Fitting a minibinder to a bacterial GIY-YIG protein

How does a small helical protein settle against a surface that mixes oily side chains, positive charges and exposed backbone? Covering nonpolar groups is generally favorable, but every polar group that loses its water needs a new partner. That is the problem posed by this site on a bacterial GIY-YIG domain-containing protein.

The target sequence is: MKEYFVYILTNQNNKVMYIGVTNDLNRRIIEHKSKSIPGFTRQYNVDKLVYFESTPDINSAIAREKQLKGWKRSKKDALINAYNPDWNELANLLSP

The starting binder, 87 residues long, is: SLLARFRSMFDDALAAYRRARETGSDFDPDALDIILQAIQDHLDELSPEDARAFRELMAVYDERGGKPIEALYQEGLRILDEIEARQ

A model of the two together, with the target as the first chain:
């Protein structure tokens, strides 16, 4: 069965957010982290995984990504606070 | 500041795009999306006029009409120039 993920990344101080969709969350997070450049933190260090959810339906995943992108920041914060109140890095949950 | 953060993101992305084009290397397709999502998160901190300008840029980006990516970076910087001129 195929699985699709909608996810939220932040930079280290949680001020910049990125929302994406993928069929391979671990590979995608590794890609985001590989673009981090020492001394160049604002644009390319949006690589801390703070939220994800999955669905077997690609159309649902795309619709959810679009929905989240349309939310005010405070509503995205509330979603993250409900599931990851400490805003911990979640990429470790994806390790083999 | 917020506007300085946006400007830095656009400047860096445009420079990276131009370098990739000059060297024939791959350009990061996520860079503009990251910038626009950051702006979306802070639209309520902008005047209605400034927010509208960025929403129009976002709408052009969403149309996926094959629009030149460099033109979108330049338009973002132009919007920032206009905002700063009004300060």
């Amino acid at each position: 069965m195929k699985e699709y993920f909608v996810y939220i990344l932040t930079n280290q101080n949680n001020k910049v957010m990125y929302i994406g969709v993928t069929n391979d969350l671990n590979r995608r997070i590794i890609e985001h982290k590989s673009k981090s450049i020492p001394g160049f933190t604002r644009q390319y260090n949006v690589d801390k995984l703070v939220y994800f959810e999955s669905t077997p339906d690609i159309n649902s995943a795309i619709a959810r990504e679009k929905q989240l992108k349309g939310w005010k920041r405070s509503k995205k914060d509330a979603l993250i606070n409900a599931y990851n109140p400490d805003w911990n890095e979640l990429a470790n949950l994806l390790s083999p | 500041s917020l506007l300085a953060r946006f400007r830095s993101m656009f400047d860096d992305a445009l420079a990276a795009y131009r370098r990739a084009r000059e060297t024939g290397s791959d350009f990061d397709p996520d860079a503009l999306d990251i910038i626009l999502q950051a702006i979306q998160d802070h639209l309520d901190e902008l005047s209605p006029e400034d927010a509208r300008a960025f929403r129009e840029l976002m709408a052009v980006y969403d149309e996926r009409g094959g629009k030149p990516i460099e033109a979108l970076y330049q338009e973002g910087l132009r919007i920032l120039d206009e905002i700063e001129a009004r300060q």

Every structure and every effect on binding described here comes from computation rather than measurement. Each variant is made from the reference, meaning the best design so far, and judged against it.

Q: Does D30P leave binding intact?

A: No, it is predicted to impair binding. D30, early in the binder's second helix, hydrogen-bonds to target Y18 and forms salt bridges with target R28 and K35. Proline can do neither and also constrains the backbone, which may be why the variant has no reliable placement on the target.

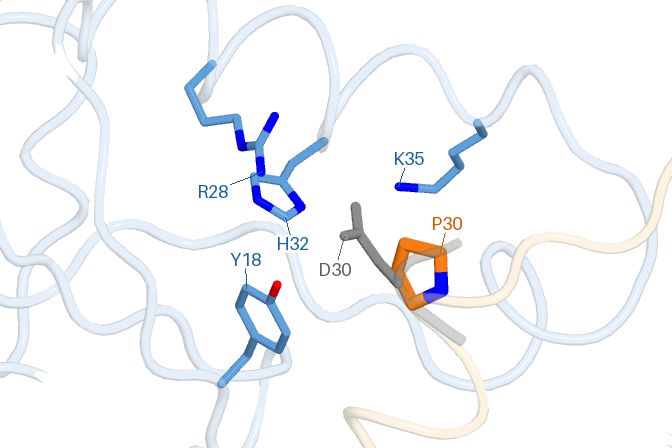
D30P is shown near target Y18, R28, H32 and K35, with the old side chain gray, the new one orange and target residues blue. Throughout, dashed lines are the polar contacts of just the one model drawn; the discussion ignores those that don't recur across predictions.

Q: Assuming the D28F/Q37W/D41V variant were built, would it beat the reference?

A: Probably not; it is predicted to fall short. The binder's loop residue D28 pairs with target K35. On the second helix, Q37 hydrogen-bonds to the backbone of target I19, and D41 pairs with target K76. Hydrophobic residues replace all these polar partners, and the variant's position becomes uncertain. No single mutation can be blamed.

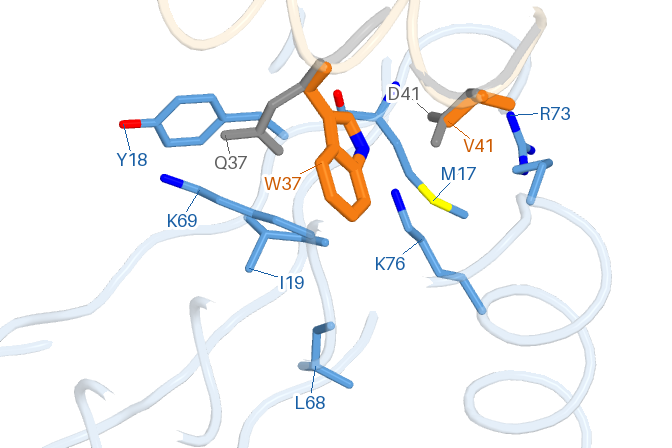
Q37W and D41V are overlaid on the earlier pose near target Y18, I19, K69, R73 and K76.

Q: Does Q37M alone weaken the interaction?

A: Yes, the modelled interaction weakens, with no convincing bound arrangement. Binder Q37 rests against target Y18 and K69 while bonding to the I19 backbone. Methionine has similar reach but no amide, which suggests that the hydrogen bond matters beyond filling space.

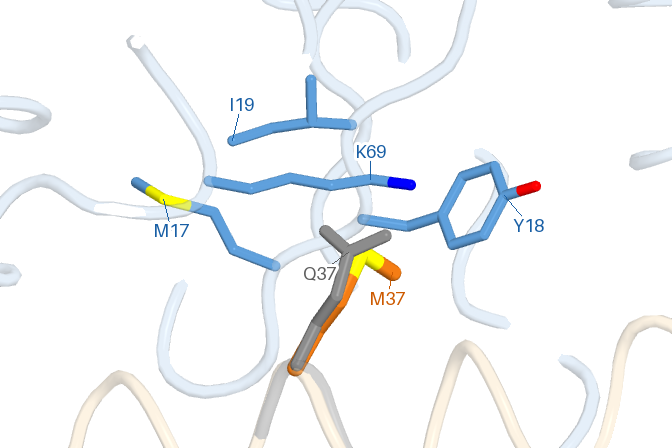
Q37M is overlaid on the earlier pose beside target M17, Y18, I19 and K69.

Q: Would D41Y strengthen the binder's grip?

A: No, the predicted grip weakens. Binder D41 lies against target R73 and offsets the charge of target K76. Tyrosine may be too bulky here, although the variant's placement is too uncertain to show a clash. The starting design remains the reference.

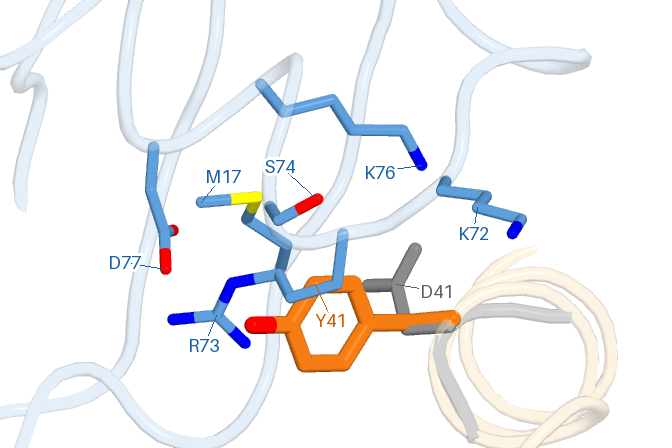
D41Y is overlaid on the earlier pose among target M17, K72, R73 and K76.

Q: Does D12A/F27Y leave binding intact?

A: Yes, and predicted binding improves, making this the new reference. Position 12, on the binder's first helix, touches target F40 before and after, and a methyl group plausibly suits that ring better than a carboxylate. Binder loop position 27 makes no lasting target contact in either form, but an indirect contribution remains possible.

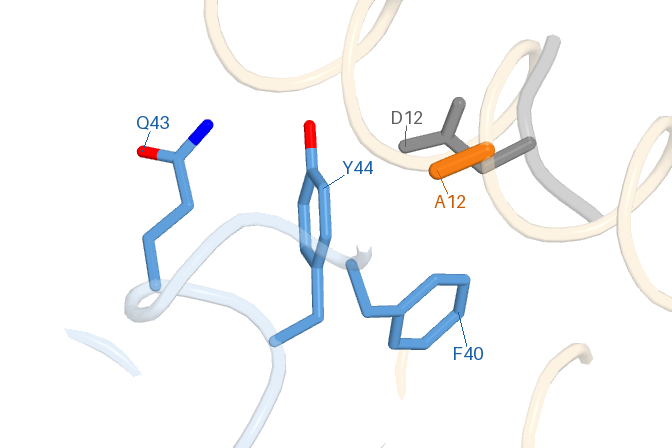
D12A is shown beside target F40, Q43 and Y44.

Q: Assuming D41S were built, would it beat the reference?

A: Most likely, yes; computed binding improves, and S41 is carried forward. The salt bridge to target K76 becomes a hydrogen bond, while the binder's residue 41 keeps touching target R73 and gains a backbone-to-backbone hydrogen bond with it. Binder M9, A16 and H42 also pick up target V16, I37 and R73, respectively. A small polar side chain seems to let the helix settle closer.

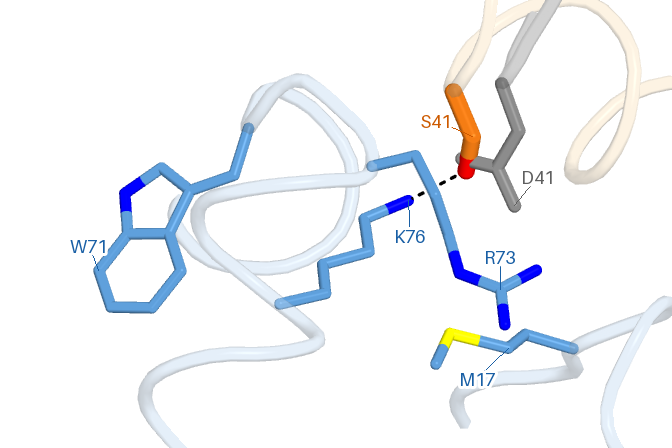
D41S is shown with target M17, W71, R73 and K76.

Q: Does A12D/S41D weaken the interaction?

A: Yes, restoring both aspartates weakens it in the model. Binder D12 only grazes target F40, T41 and Y44. D41 regains its salt bridge with target K76 but loses the backbone bond to target R73, and binder H42 lets go of that arginine too. The charge pair apparently cannot make up for the looser fit.

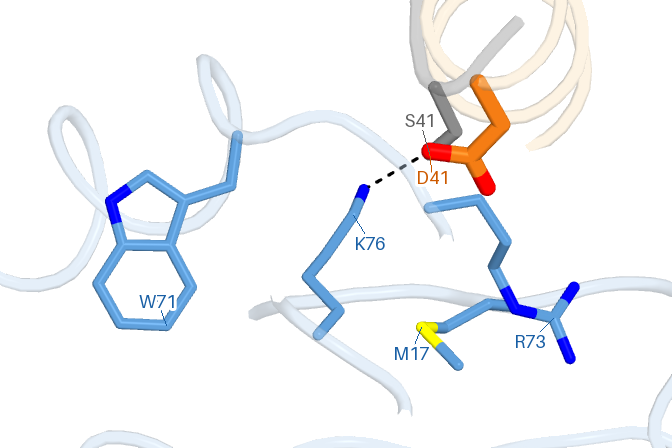
S41D is shown with target M17, W71, R73 and K76.

Q: Would D30A/I34L strengthen the grip?

A: No, the predicted grip is far weaker, and no dependable complex emerges. Alanine gives up the binder's D30 salt bridges to target R28 and K35 while offering little surface in return. Leucine reshapes the second-helix side chain that nestles against target Y18 and V46. Either change could be responsible.

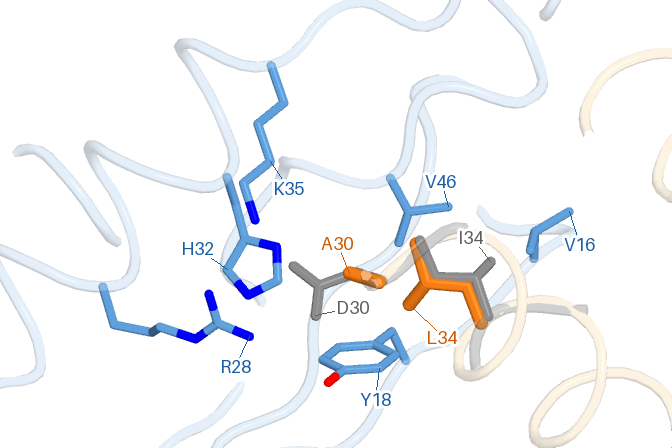
D30A and I34L are overlaid on the earlier pose near target Y18, R28, K35 and V46.

Q: Does F6L/D30I/A38Q leave binding intact?

A: Yes, and binding is expected to improve, so all three join the reference. On the second helix, I30 trades salt bridges for packing against target Y18 and I37. Where A38 hardly reaches the target, Q38 meets its V16 and hydrogen-bonds to its M17 backbone. First-helix position 6 has no persistent contact either way. The new interactions seem jointly to outweigh those lost between binder M9, A16 and D28 and target V16, I37 and K35, respectively.

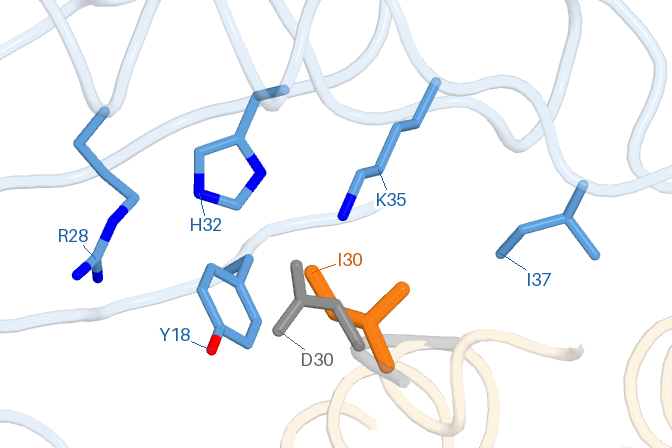
D30I is shown among target Y18, R28, H32, K35 and I37.

Q: Assuming I34Y/I35L were built, would it beat the reference?

A: Probably not; it is predicted to fall far short, with no trustworthy placement. On the second helix, I34 fits against target Y18 and V46, and I35 against target F40. A large ring and a differently branched chain may spoil that fit, though their effects cannot be separated.

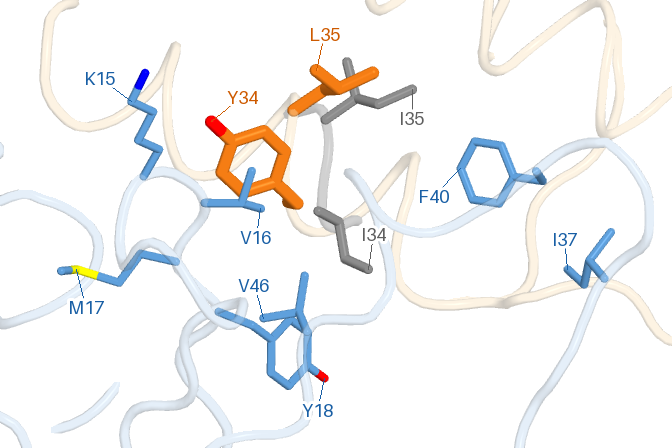
I34Y and I35L are shown near target V16, Y18, F40 and V46.

Q: Does I30D/S41D weaken the interaction?

A: Yes, the computed interaction weakens sharply. Salt bridges to target R28, K35 and K76 return, but binder position 30 stops covering target Y18 and I37, and position 41 loses its backbone bond to target R73. Binder S8 and A31 also release target Y44 and F40. Matching the target's charge looks less valuable here than fitting closely.

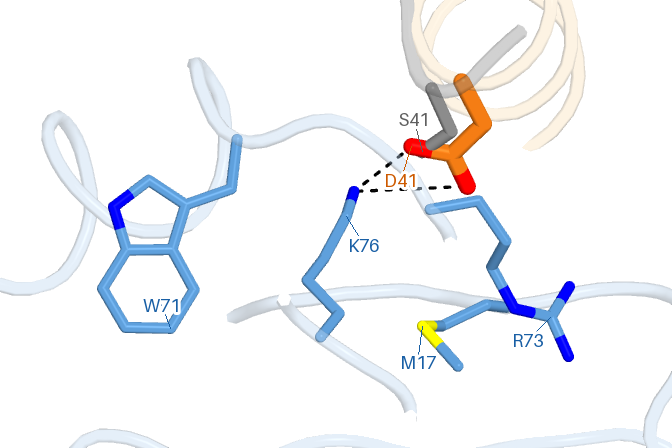
S41D is shown beside target M17, W71, R73 and K76.

Q: Would Q40W/D44K strengthen the grip?

A: No, the modelled grip is much weaker, and the binder's position is unresolved. On the second helix, Q40 skims target K69 and G70, while D44 leans on target K72. Tryptophan may crowd this spot, and lysine may be repelled by the target's positive charges.

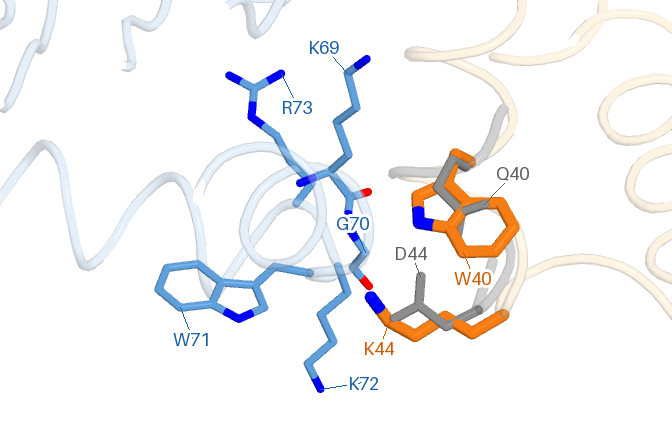
Q40W and D44K are overlaid on the earlier pose near target K69, G70, K72 and R73.

Q: Does M9W leave binding intact?

A: No, it severely impairs predicted binding. M9, on the binder's first helix, lies against target F40 and Y44. Flexible methionine can adapt to those rings in a way that large, rigid tryptophan probably cannot, though there is no reliable bound structure to confirm it.

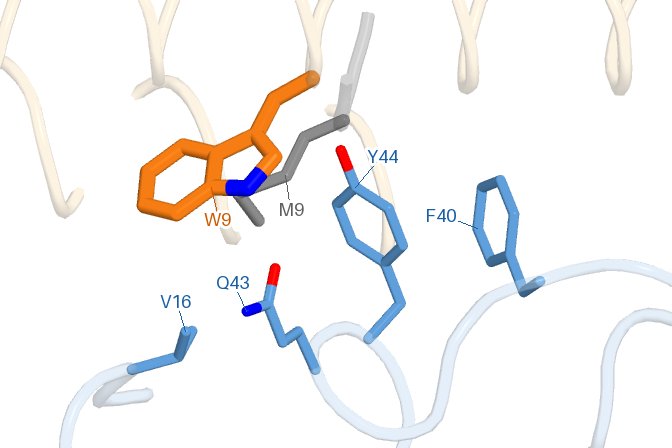
M9W is shown with target V16, F40, Q43 and Y44.

Q: Assuming R5F/S8G were built, would it beat the reference?

A: Most likely, yes; predicted binding improves, and both first-helix mutations are kept. R5 touches only target Y44, whereas F5 spreads across target K15, V16 and Y44. G8 gives up serine's hydrogen bond and most of its contact with that tyrosine, but binder A12 now reaches the ring. Broader nonpolar coverage plausibly explains the pair's advantage.

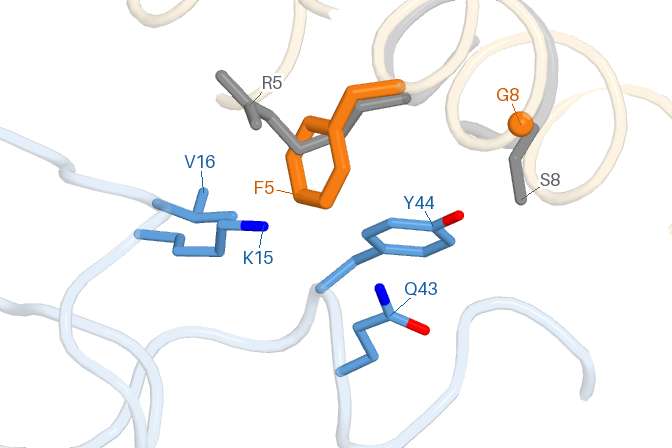
R5F and S8G are shown beside target K15, V16, Q43 and Y44.

Q: Does M9L/Q37A weaken the interaction?

A: Yes, it is expected to weaken greatly, leaving no well-defined complex. Binder M9 now spans target V16, F40 and Y44, which branched leucine may do less well. Alanine cannot reproduce the way binder Q37 contacts target Y18, I19 and K69, or its hydrogen bond to the backbone. Both losses could contribute.

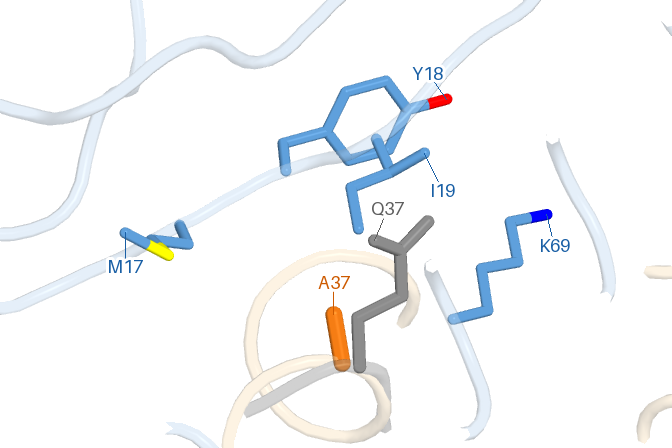
Q37A is overlaid on the earlier pose beside target M17, Y18, I19 and K69.

Q: Would M9F/A13Y strengthen the grip?

A: No, the computed grip is far weaker. On the first helix, Y13 keeps alanine's contact with target F40, adds target I37 and hydrogen-bonds to the target's Y44 backbone. Binder F5 and I30 gain contacts too. However, binder positions 9 and 31 lose target F40, A12 loses target Y44, and D44 loses target K72. The added rings may shift the helices, but the contacts alone do not explain so large a drop.

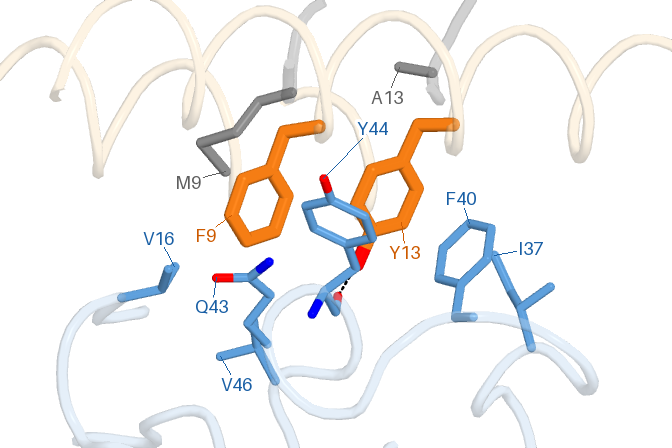
M9F and A13Y are shown among target V16, I37, F40 and Y44.

Q: Does Q37D/Q38Y leave binding intact?

A: No, predicted binding suffers badly. The shorter D37 forms a salt bridge with target K76 but abandons target Y18, I19 and K69. Binder Q38, which in this reference hydrogen-bonds to the backbone of target K15, becomes a tyrosine that merely brushes target K15 and V16. Losing both bonds to the backbone likely outweighs the gains, which include a bond from binder Q40 to target G70.

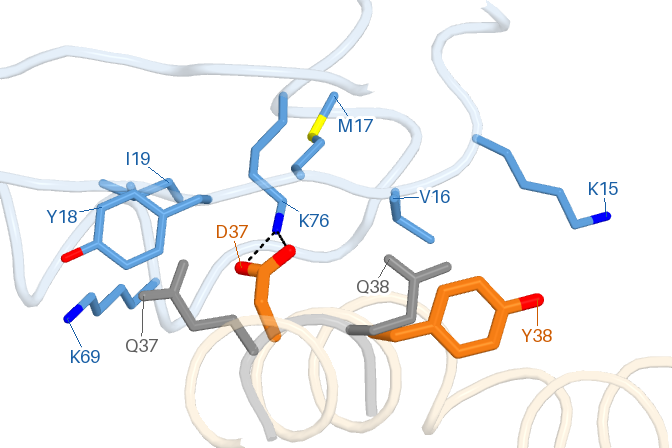
Q37D and Q38Y are shown near target K15, V16, Y18, I19, K69 and K76.

Q: Assuming A12D/I35T were built, would it beat the reference?

A: Probably not; modelled binding falls far short. Binder D12 still touches target F40 and Y44, but now puts a charge against their rings, while T35 nearly loses isoleucine's contact with target F40. Binder I30 and Q40 gain contacts with target I37 and K69, apparently too little to repay a more polar face on this aromatic patch.

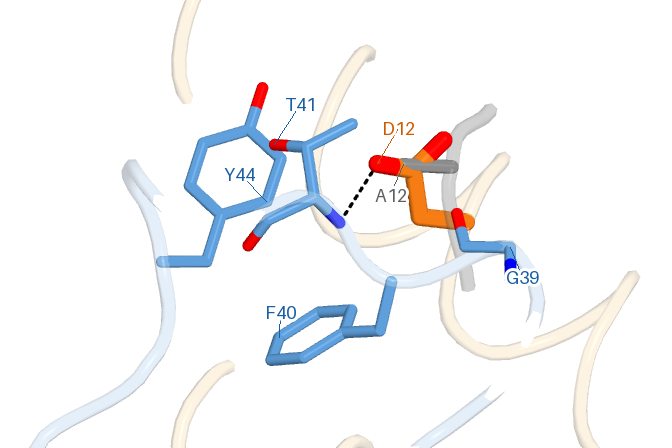
A12D is shown beside target G39, F40, T41 and Y44.

The best design overall carries R5F/F6L/S8G/D12A/F27Y/D30I/A38Q/D41S. It is predicted to bind far better than the start, and its interface is modelled with confidence.

Its sequence is: SLLAFLRGMFDAALAAYRRARETGSDYDPIALDIILQQIQSHLDELSPEDARAFRELMAVYDERGGKPIEALYQEGLRILDEIEARQ

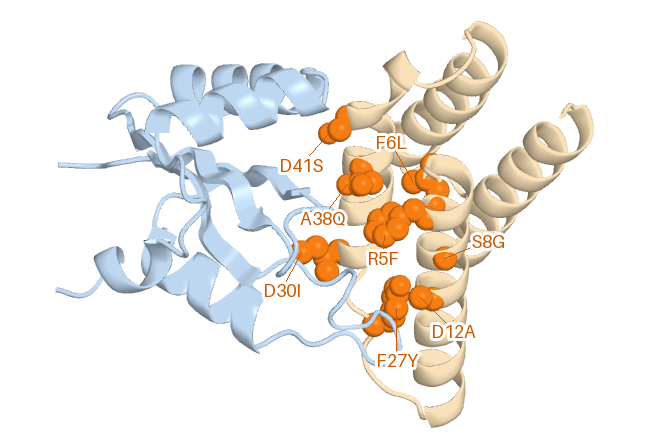
The whole final complex shows the target in pale blue and the binder in pale orange, with side chains that differ from the start as orange spheres.

What, then, does this target want? Around its V16, F40 and Y44, the predictions favor a fitted nonpolar face on the binder: phenylalanine at 5, flexible methionine at 9, small alanines at 12, 13 and 31, and isoleucine at 35. Isoleucines at 30 and 34 cover target Y18, with the latter also reaching target V46. Many of these preferences come from combined mutations, so they are best read as a set.

Where the target offers backbone, the predictions favor neutral polar residues. Binder glutamines at 37 and 38 reach the backbone of target I19 and K15, and a small serine at 41 bonds to target K76 while its own backbone meets that of target R73. The binder's aspartates at 28 and 44 remain beside target K35 and K72.

The predictions disfavor large rings at binder positions 9 and 41, loss of the amide at 37, and the combinations that disturb I34 or I35 or put lysine at 44. They also disfavor combinations that return aspartate to 12, 30 or 41. Despite the site's many positive charges, close packing and hydrogen bonds to its backbone appear to serve a binder better than extra salt bridges.